# Side-chain edits in a minibinder against a FeoA-like protein

The target is the ferrous iron transporter FeoA-like domain-containing protein from Verrucomicrobiota.

Target sequence: MTTQPHQRTHGHGAPQRMKLTELPTGASGRVCELSGKVEVCQRLREMGFCESAVVDKISGRHTLLCQLCGVRVALSSVAAQHIVVEPIRGAAGRAA

Starting binder sequence: PGPGELVIRVRGKIKDGKGKVYPLEYRVNLKTKRVKIYDLKGTPLFEIPFDELKNMLREQIEIARREGITKTAEKVKNFLERIERAQ

Computed backbone of the complex, before any changes:
């Protein structure tokens, strides 16, 4: 019942990007995109959410507490949904 | 500035001053039950429903208390009570 052609690891490597609001508590992610209006993106960059920045999600659903470049940042989920991250593979499964 | 609109600016620092809360101005329209969010320059950034604001404020209070930012916690608590009373 499991004898099918295996194309399992080839050609299907799309990044598992998700919104920061969707990142599990305790997991880490790398910023890959900011969405929304230019003004929103500019303000998020000013807070430190630049491409390739590493974000650790500490707690929260509607107001998030995160660590960004060694600094704790609190932001609303409405702002956080404009931050697209790729989970850091080794860190996401090993919550601290 | 009409009757039925409440405005609060939420700002603060996380314990030890190393962290920060992103400063925003919340404008709550009690007639439409919509919340508009602006930066400190007056630029519109977001719009959310009333219930979403209440959930965000409740969690801000929790965070502020755990991080030792009691002034912020009390300010947010008082504002939440005002919007709940105005319903």
């Amino acid at each position: 019942m499991t004898t099918q052609p295996h194309q399992r690891t080839h050609g299907h490597g799309a990044p598992q990007r998700m919104k920061l609001t969707e990142l599990p508590t305790g997991a880490s992610g790398r910023v890959c995109e900011l969405s929304g209006k230019v003004e929103v993106c500019q303000r998020l960059r000013e807070m430190g959410f630049c491409e390739s920045a590493v974000v650790d999600k500490i707690s929260g659903r509607h107001t998030l507490l995160c660590q960004l470049c060694g600094v704790r940042v609190a932001l609303s989920s409405v702002a956080a949904q404009h931050i697209v991250v790729e989970p850091i593979r080794g860190a996401a499964g090993r919550a601290a | 500035p009409g009757p039925g609109e409440l405005v609060i600016r939420v700002r603060g620092k996380i314990k030890d001053g190393k962290g920060k809360v992103y400063p925003l101005e919340y404008r709550v329209n009690l007639k439409t039950k919509r919340v508009k969010i602006y930066d400190l320059k007056g630029t519109p950034l977001f719009e959310i429903p009333f219930d979403e604001l209440k959930n965000m404020l409740r969690e801000q209070i929790e965070i502020a208390r755990r991080e030792g930012i009691t002034k912020t916690a009390e300010k947010v608590k008082n504002f939440l009570e005002r919007i709940e009373r105005a319903q």

All structures and outcomes described here are computed predictions, and none has been checked by experiment.

## 1. Mutant E52N

The reading on E52N is a probable large loss in predicted affinity relative to the starting design. Binder E52, in helix 1, forms hydrogen bonds with target H62 and S77. Asparagine is shorter and uncharged, so it may be unable to replace them, but the mutant cannot be placed on the target reliably enough to tell. The starting design remains the running best.

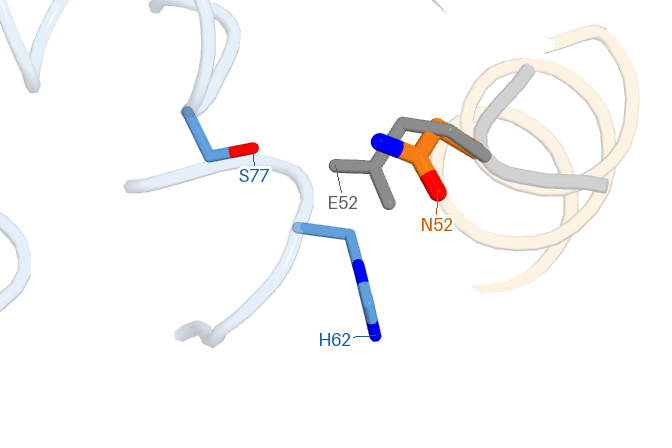
E52N overlaid on the earlier design's pose, with the old side chain in gray, the new one in orange, and target H62 and S77 in blue. The close-ups each come from a single predicted structure, whose polar contacts are dashed; a bond that most other predictions lack is treated as absent in the text.

## 2. Mutant F46I

If the binder undergoes F46I, its complex with the target is predicted to form far less readily. Binder F46, on strand 5, lies against target V40, V78, A79 and H82. The mutant has no dependable modelled position, but a smaller, branched side chain plausibly covers this mostly nonpolar patch less well than a broad ring. F46 stays.

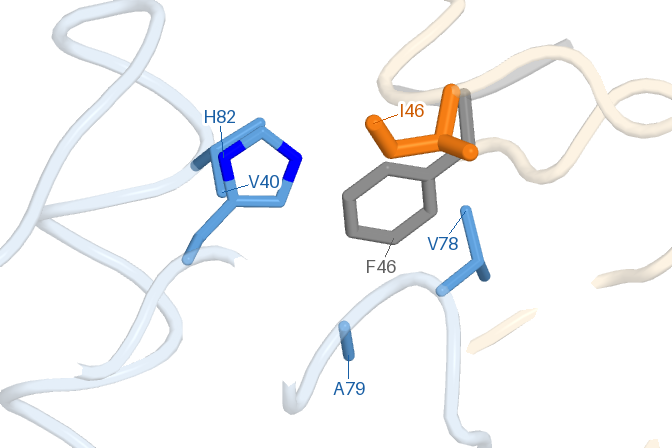
F46I overlaid on the earlier pose, with target V40, V78, A79 and H82.

## 3. Mutant M56I

With M56I in place, the target is expected to be engaged far worse than by the running best. Binder M56, in helix 1, rests against target H62 and S76 and makes a backbone hydrogen bond to target T63. The mutant's placement is too uncertain for contacts to explain the loss in this sequence. The edit is set aside.

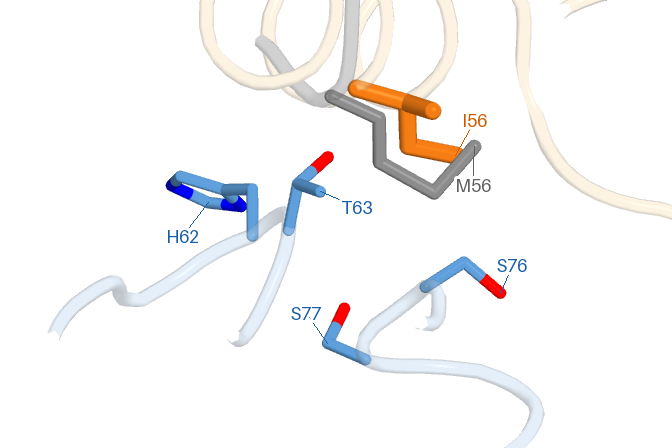
M56I overlaid on the earlier pose, with target H62, T63, S76 and S77.

## 4. Mutant L45I

L45I in the binder greatly weakens predicted binding. Binder L45, on strand 5, contacts target V40, whereas the mutant yields no trustworthy arrangement of the complex. Isoleucine matches leucine in size but branches closer to the backbone, which suggests that shape matters here. L45 is retained.

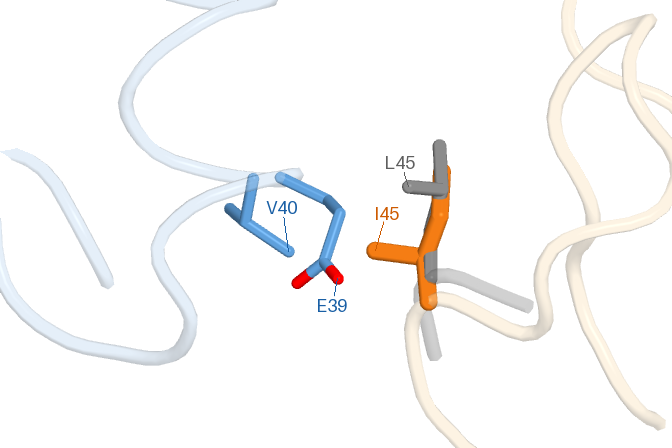
L45I overlaid on the earlier pose, with target E39 and V40.

## 5. Mutant G19T

Given G19T, predicted binding to the target rises. Binder G19, on strand 2, only grazes target V71 and R72, while threonine settles against R72. Glycine is flexible and offers little surface, so a larger residue may both add contact and steady this strand where it pairs with a target strand. The mutant becomes the running best.

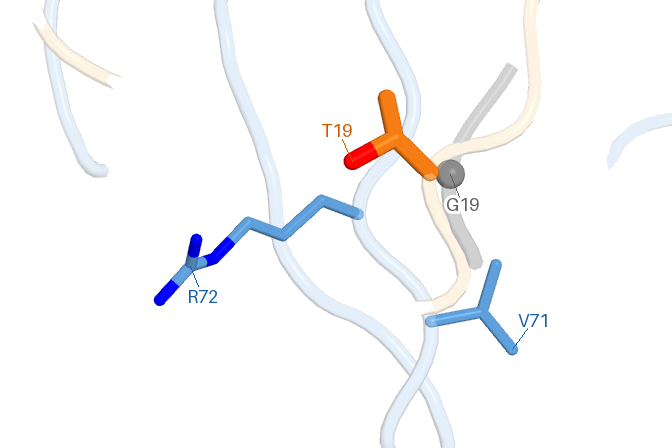
G19T with target V71 and R72.

## 6. Mutant E52N on the T19 background

The reading on E52N, now alongside T19, is a probable loss in predicted affinity. Binder E52 leans on target H62 and hydrogen-bonds to both H62 and S77, but N52 merely brushes H62. The binder also shifts, losing the salt bridge from its D39 to target R43 and the contact from its L45 to target E39. Glutamate's reach and charge appear to help position the helix, and E52 is kept.

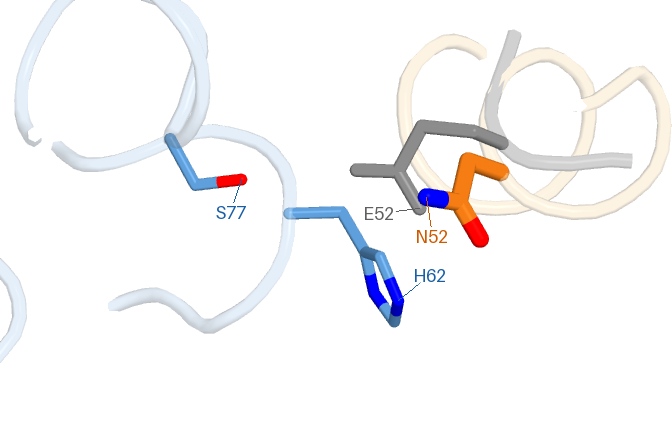
E52N with target H62 and S77.

## 7. Mutant K18E

If the binder undergoes K18E, the complex is predicted to form about as readily as before. On strand 2, either residue makes the same main-chain hydrogen bond with target R72. That bond uses no side-chain atoms, which probably explains why reversing the charge matters so little. The running best keeps K18.

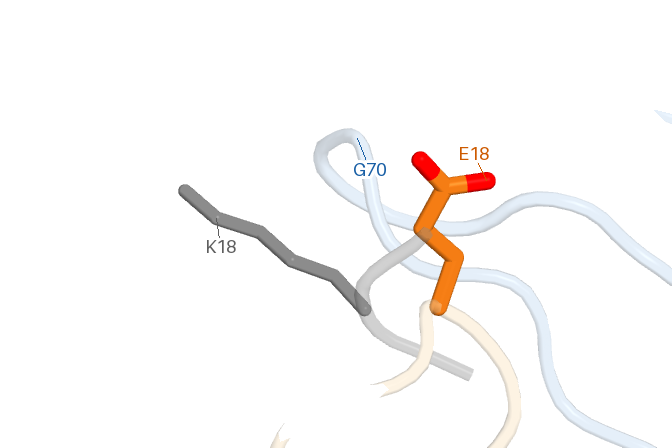
K18E with target G70.

## 8. Mutant M56I on the T19 background

With M56I in place alongside T19, the target is predicted to be engaged far better than by the running best. Like methionine, I56 meets target H62 and S76 and makes a backbone hydrogen bond to target T63. The differences lie elsewhere: binder P23, I37 and E59 gain contacts with target R43, V78 and T63, respectively. Meanwhile, binder D39 loses its salt bridge to target R43, and binder L45 parts from target E39.

Isoleucine's more restricted shape may seat the binder differently, though the local contacts do not explain the gain. The same edit fares badly in mutant 3, which differs only in having G19, so its effect depends on the rest of the binder. T19 and I56 are carried forward together.

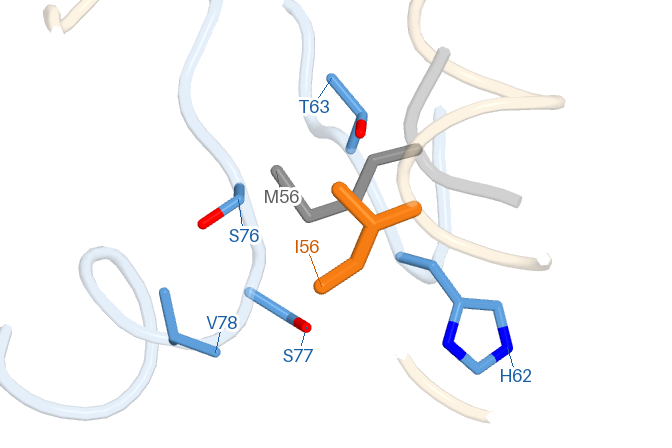
M56I with target H62, T63, S76, S77 and V78.

## 9. Mutant E67I

Given E67I, predicted binding stays roughly level. Binder E67, in helix 1, touches target L65 and forms a salt bridge with target R72. Isoleucine gives up both interactions but lies against R72, which also gains a hydrogen bond from binder T19. These new contacts seem to offset the lost charge pair. E67 stays in the running best.

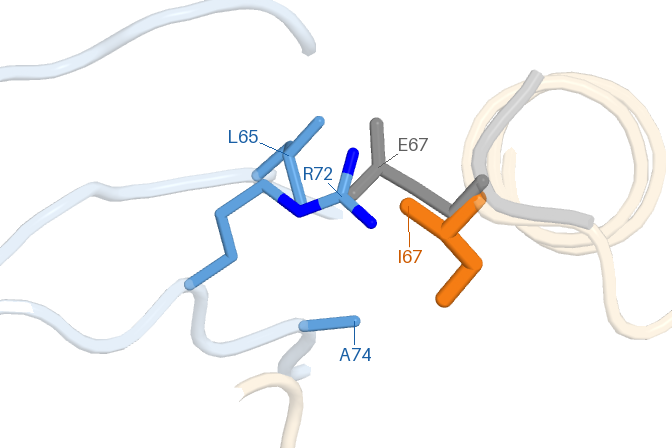
E67I with target L65, R72 and A74.

## 10. Mutant Q60L

The reading on Q60L is probably no real difference in predicted affinity. Both side chains extend from helix 1 to rest on target T63, and the mutant adds a contact between binder K20 and target M47. Position 60 appears to supply surface without needing glutamine's amide. The edit is not carried forward.

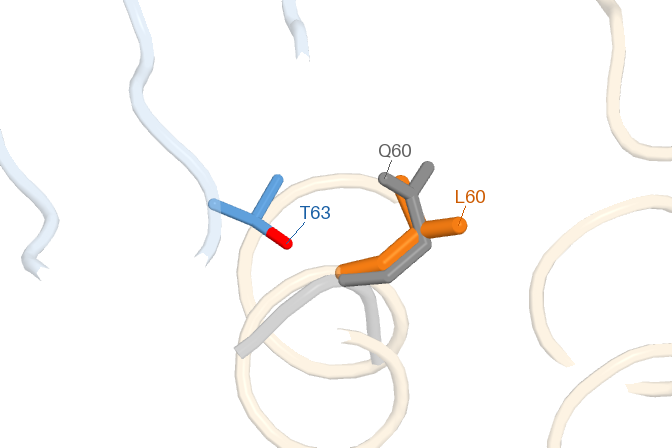
Q60L with target T63.

## 11. Mutant L45K

If the binder undergoes L45K, the complex is expected to form far less readily. Leucine sits against target V40, but lysine finds no lasting partner. Binder P23 also loses contact with target R43, and binder P44 loses its backbone hydrogen bond to target K37. Taken with L45I, this suggests that the site favors both the nonpolar character and the shape of leucine, which is retained.

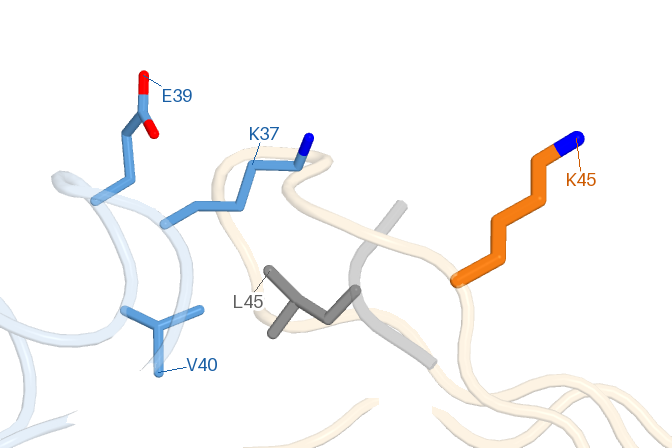
L45K with target K37, E39 and V40.

## 12. Mutant Y22M

With Y22M in place, the target is predicted to be engaged about as well as by the running best. Binder Y22, on strand 2, nestles among target R43, L44, M47, L75 and A79, and its backbone pairs with that of target A74. Methionine preserves all of these contacts, so nonpolar bulk seems more important here than the ring or its hydroxyl. The running best keeps Y22.

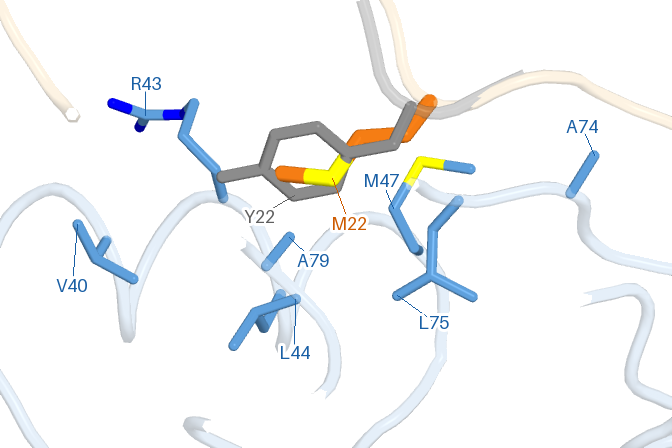
Y22M with target V40, R43, L44, M47, A74, L75 and A79.

## 13. Mutant T19Y

T19Y in the binder strengthens predicted binding. Threonine contacts target R72, whereas tyrosine lies against target A74, whose small side chain plausibly leaves room for a ring. Binder K20 gains contact with target V73, and binder Y22 adds a main-chain hydrogen bond with target S76. Closer strand pairing appears to outweigh the loss of contacts from binder P23 and I37 to target R43 and V78. The running best now carries Y19 and I56.

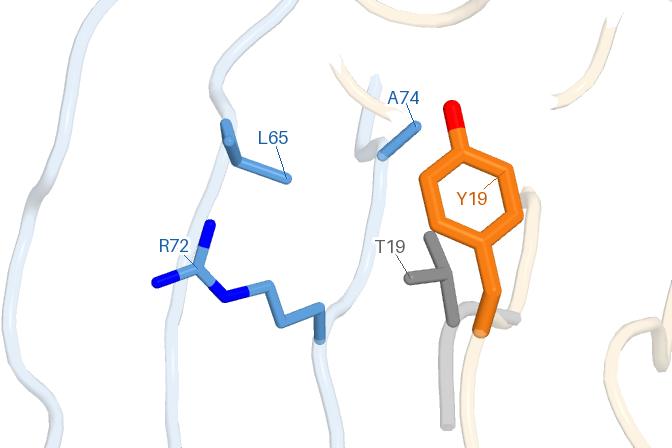
T19Y with target L65, R72 and A74.

## 14. Mutant Y26W

Given Y26W, predicted binding drops sharply. Binder Y26, on strand 3, only skims target S76, and tryptophan makes no consistent target contact. However, binder Y22 loses its main-chain hydrogen bonds with target A74 and S76, along with its contact with target L75. The larger ring may therefore disturb the strand pairing indirectly. Y26 stays.

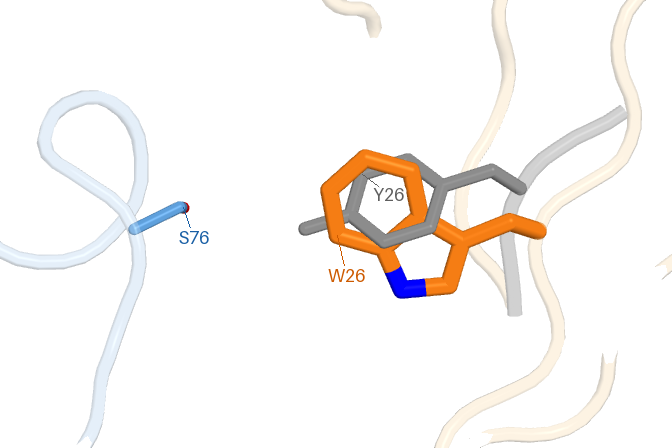
Y26W with target S76.

## 15. Mutant Y22E

The reading on Y22E is a probable loss in predicted affinity. Glutamate forms a salt bridge with target R43, hydrogen-bonds to target S76, and still meets target M47, A74 and L75. It lacks tyrosine's contacts with target L44 and A79, and binder Q60 and E67 also lose packing. Since methionine is tolerated, the likely cost is placing a charge in a largely nonpolar site while filling less of it. Y22 is kept.

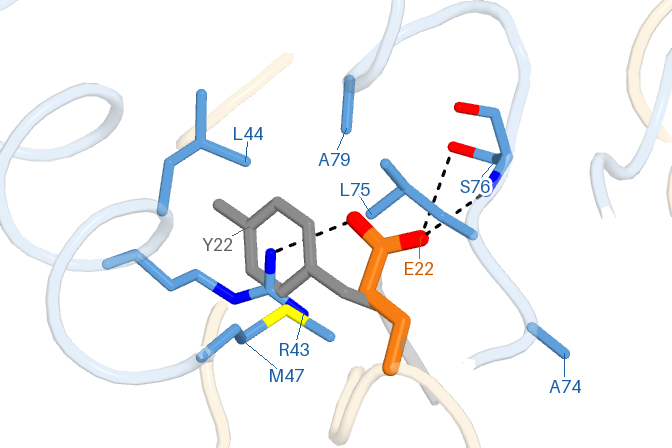
Y22E with target R43, L44, M47, A74, L75, S76 and A79.

## 16. Mutant E67D

If the binder undergoes E67D, the complex is predicted to form less readily. Aspartate keeps the salt bridge with target R72 but, being one methylene shorter, no longer lies along target L65 and R72. The strand contacts gained with Y19, to target V73, A74 and S76, also disappear. Given that isoleucine is tolerated here, nonpolar contact seems to count for more than charge alone. The edit is dropped.

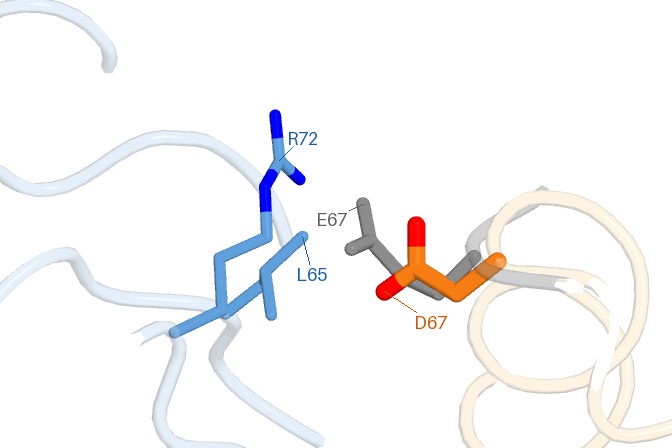
E67D with target L65 and R72.

## The best design and what the target favors

The best design of the series differs from the start by G19Y and M56I. It is predicted to bind far better, and its interface is modelled with confidence.

Final binder sequence: PGPGELVIRVRGKIKDGKYKVYPLEYRVNLKTKRVKIYDLKGTPLFEIPFDELKNILREQIEIARREGITKTAEKVKNFLERIERAQ

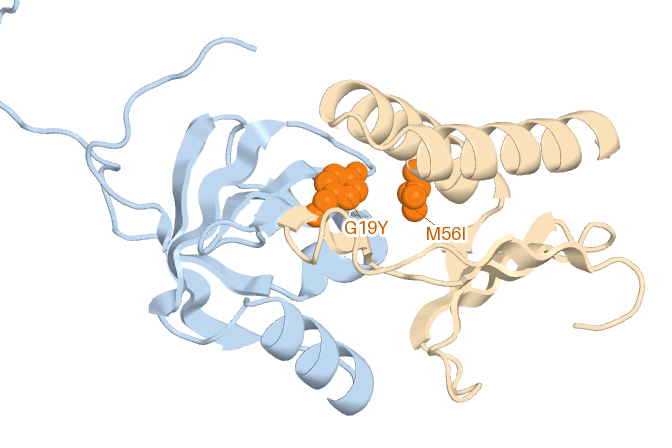
The whole final complex, with the target in pale blue, the binder in pale orange, and the side chains that differ from the start as orange spheres.

The predictions favor a binder whose strand 2 pairs, through the backbone at positions 18, 20 and 22, with target R72, A74 and S76. Binder position 18 accepts either charge, while position 19 does better with threonine than glycine and better still with tyrosine. Position 22 calls for a large, mostly nonpolar residue, tyrosine or methionine, to fill the site around target L44, M47 and L75.

On strand 5, the predictions favor binder L45 against target V40 and binder F46 across target V40, V78, A79 and H82. In helix 1, they favor I56 against target H62 and S76, though only in designs where G19 has been replaced. Binder E59 and I63, which are not varied, contact target R61 to T63 and target T63 and L65, respectively. Binder position 60 accepts glutamine or leucine, and position 67 suits a side chain able to lie against target R72, either glutamate or isoleucine. Binder E52 is preferred over asparagine, although it is not among the final design's main contacts.

The predictions argue against shortening the binder's glutamates at 52 and 67, introducing lysine at 45 or glutamate at 22, and substituting isoleucine at 45 or 46. They also disfavor tryptophan at 26, where added bulk appears to upset strand pairing from the edge of the interface.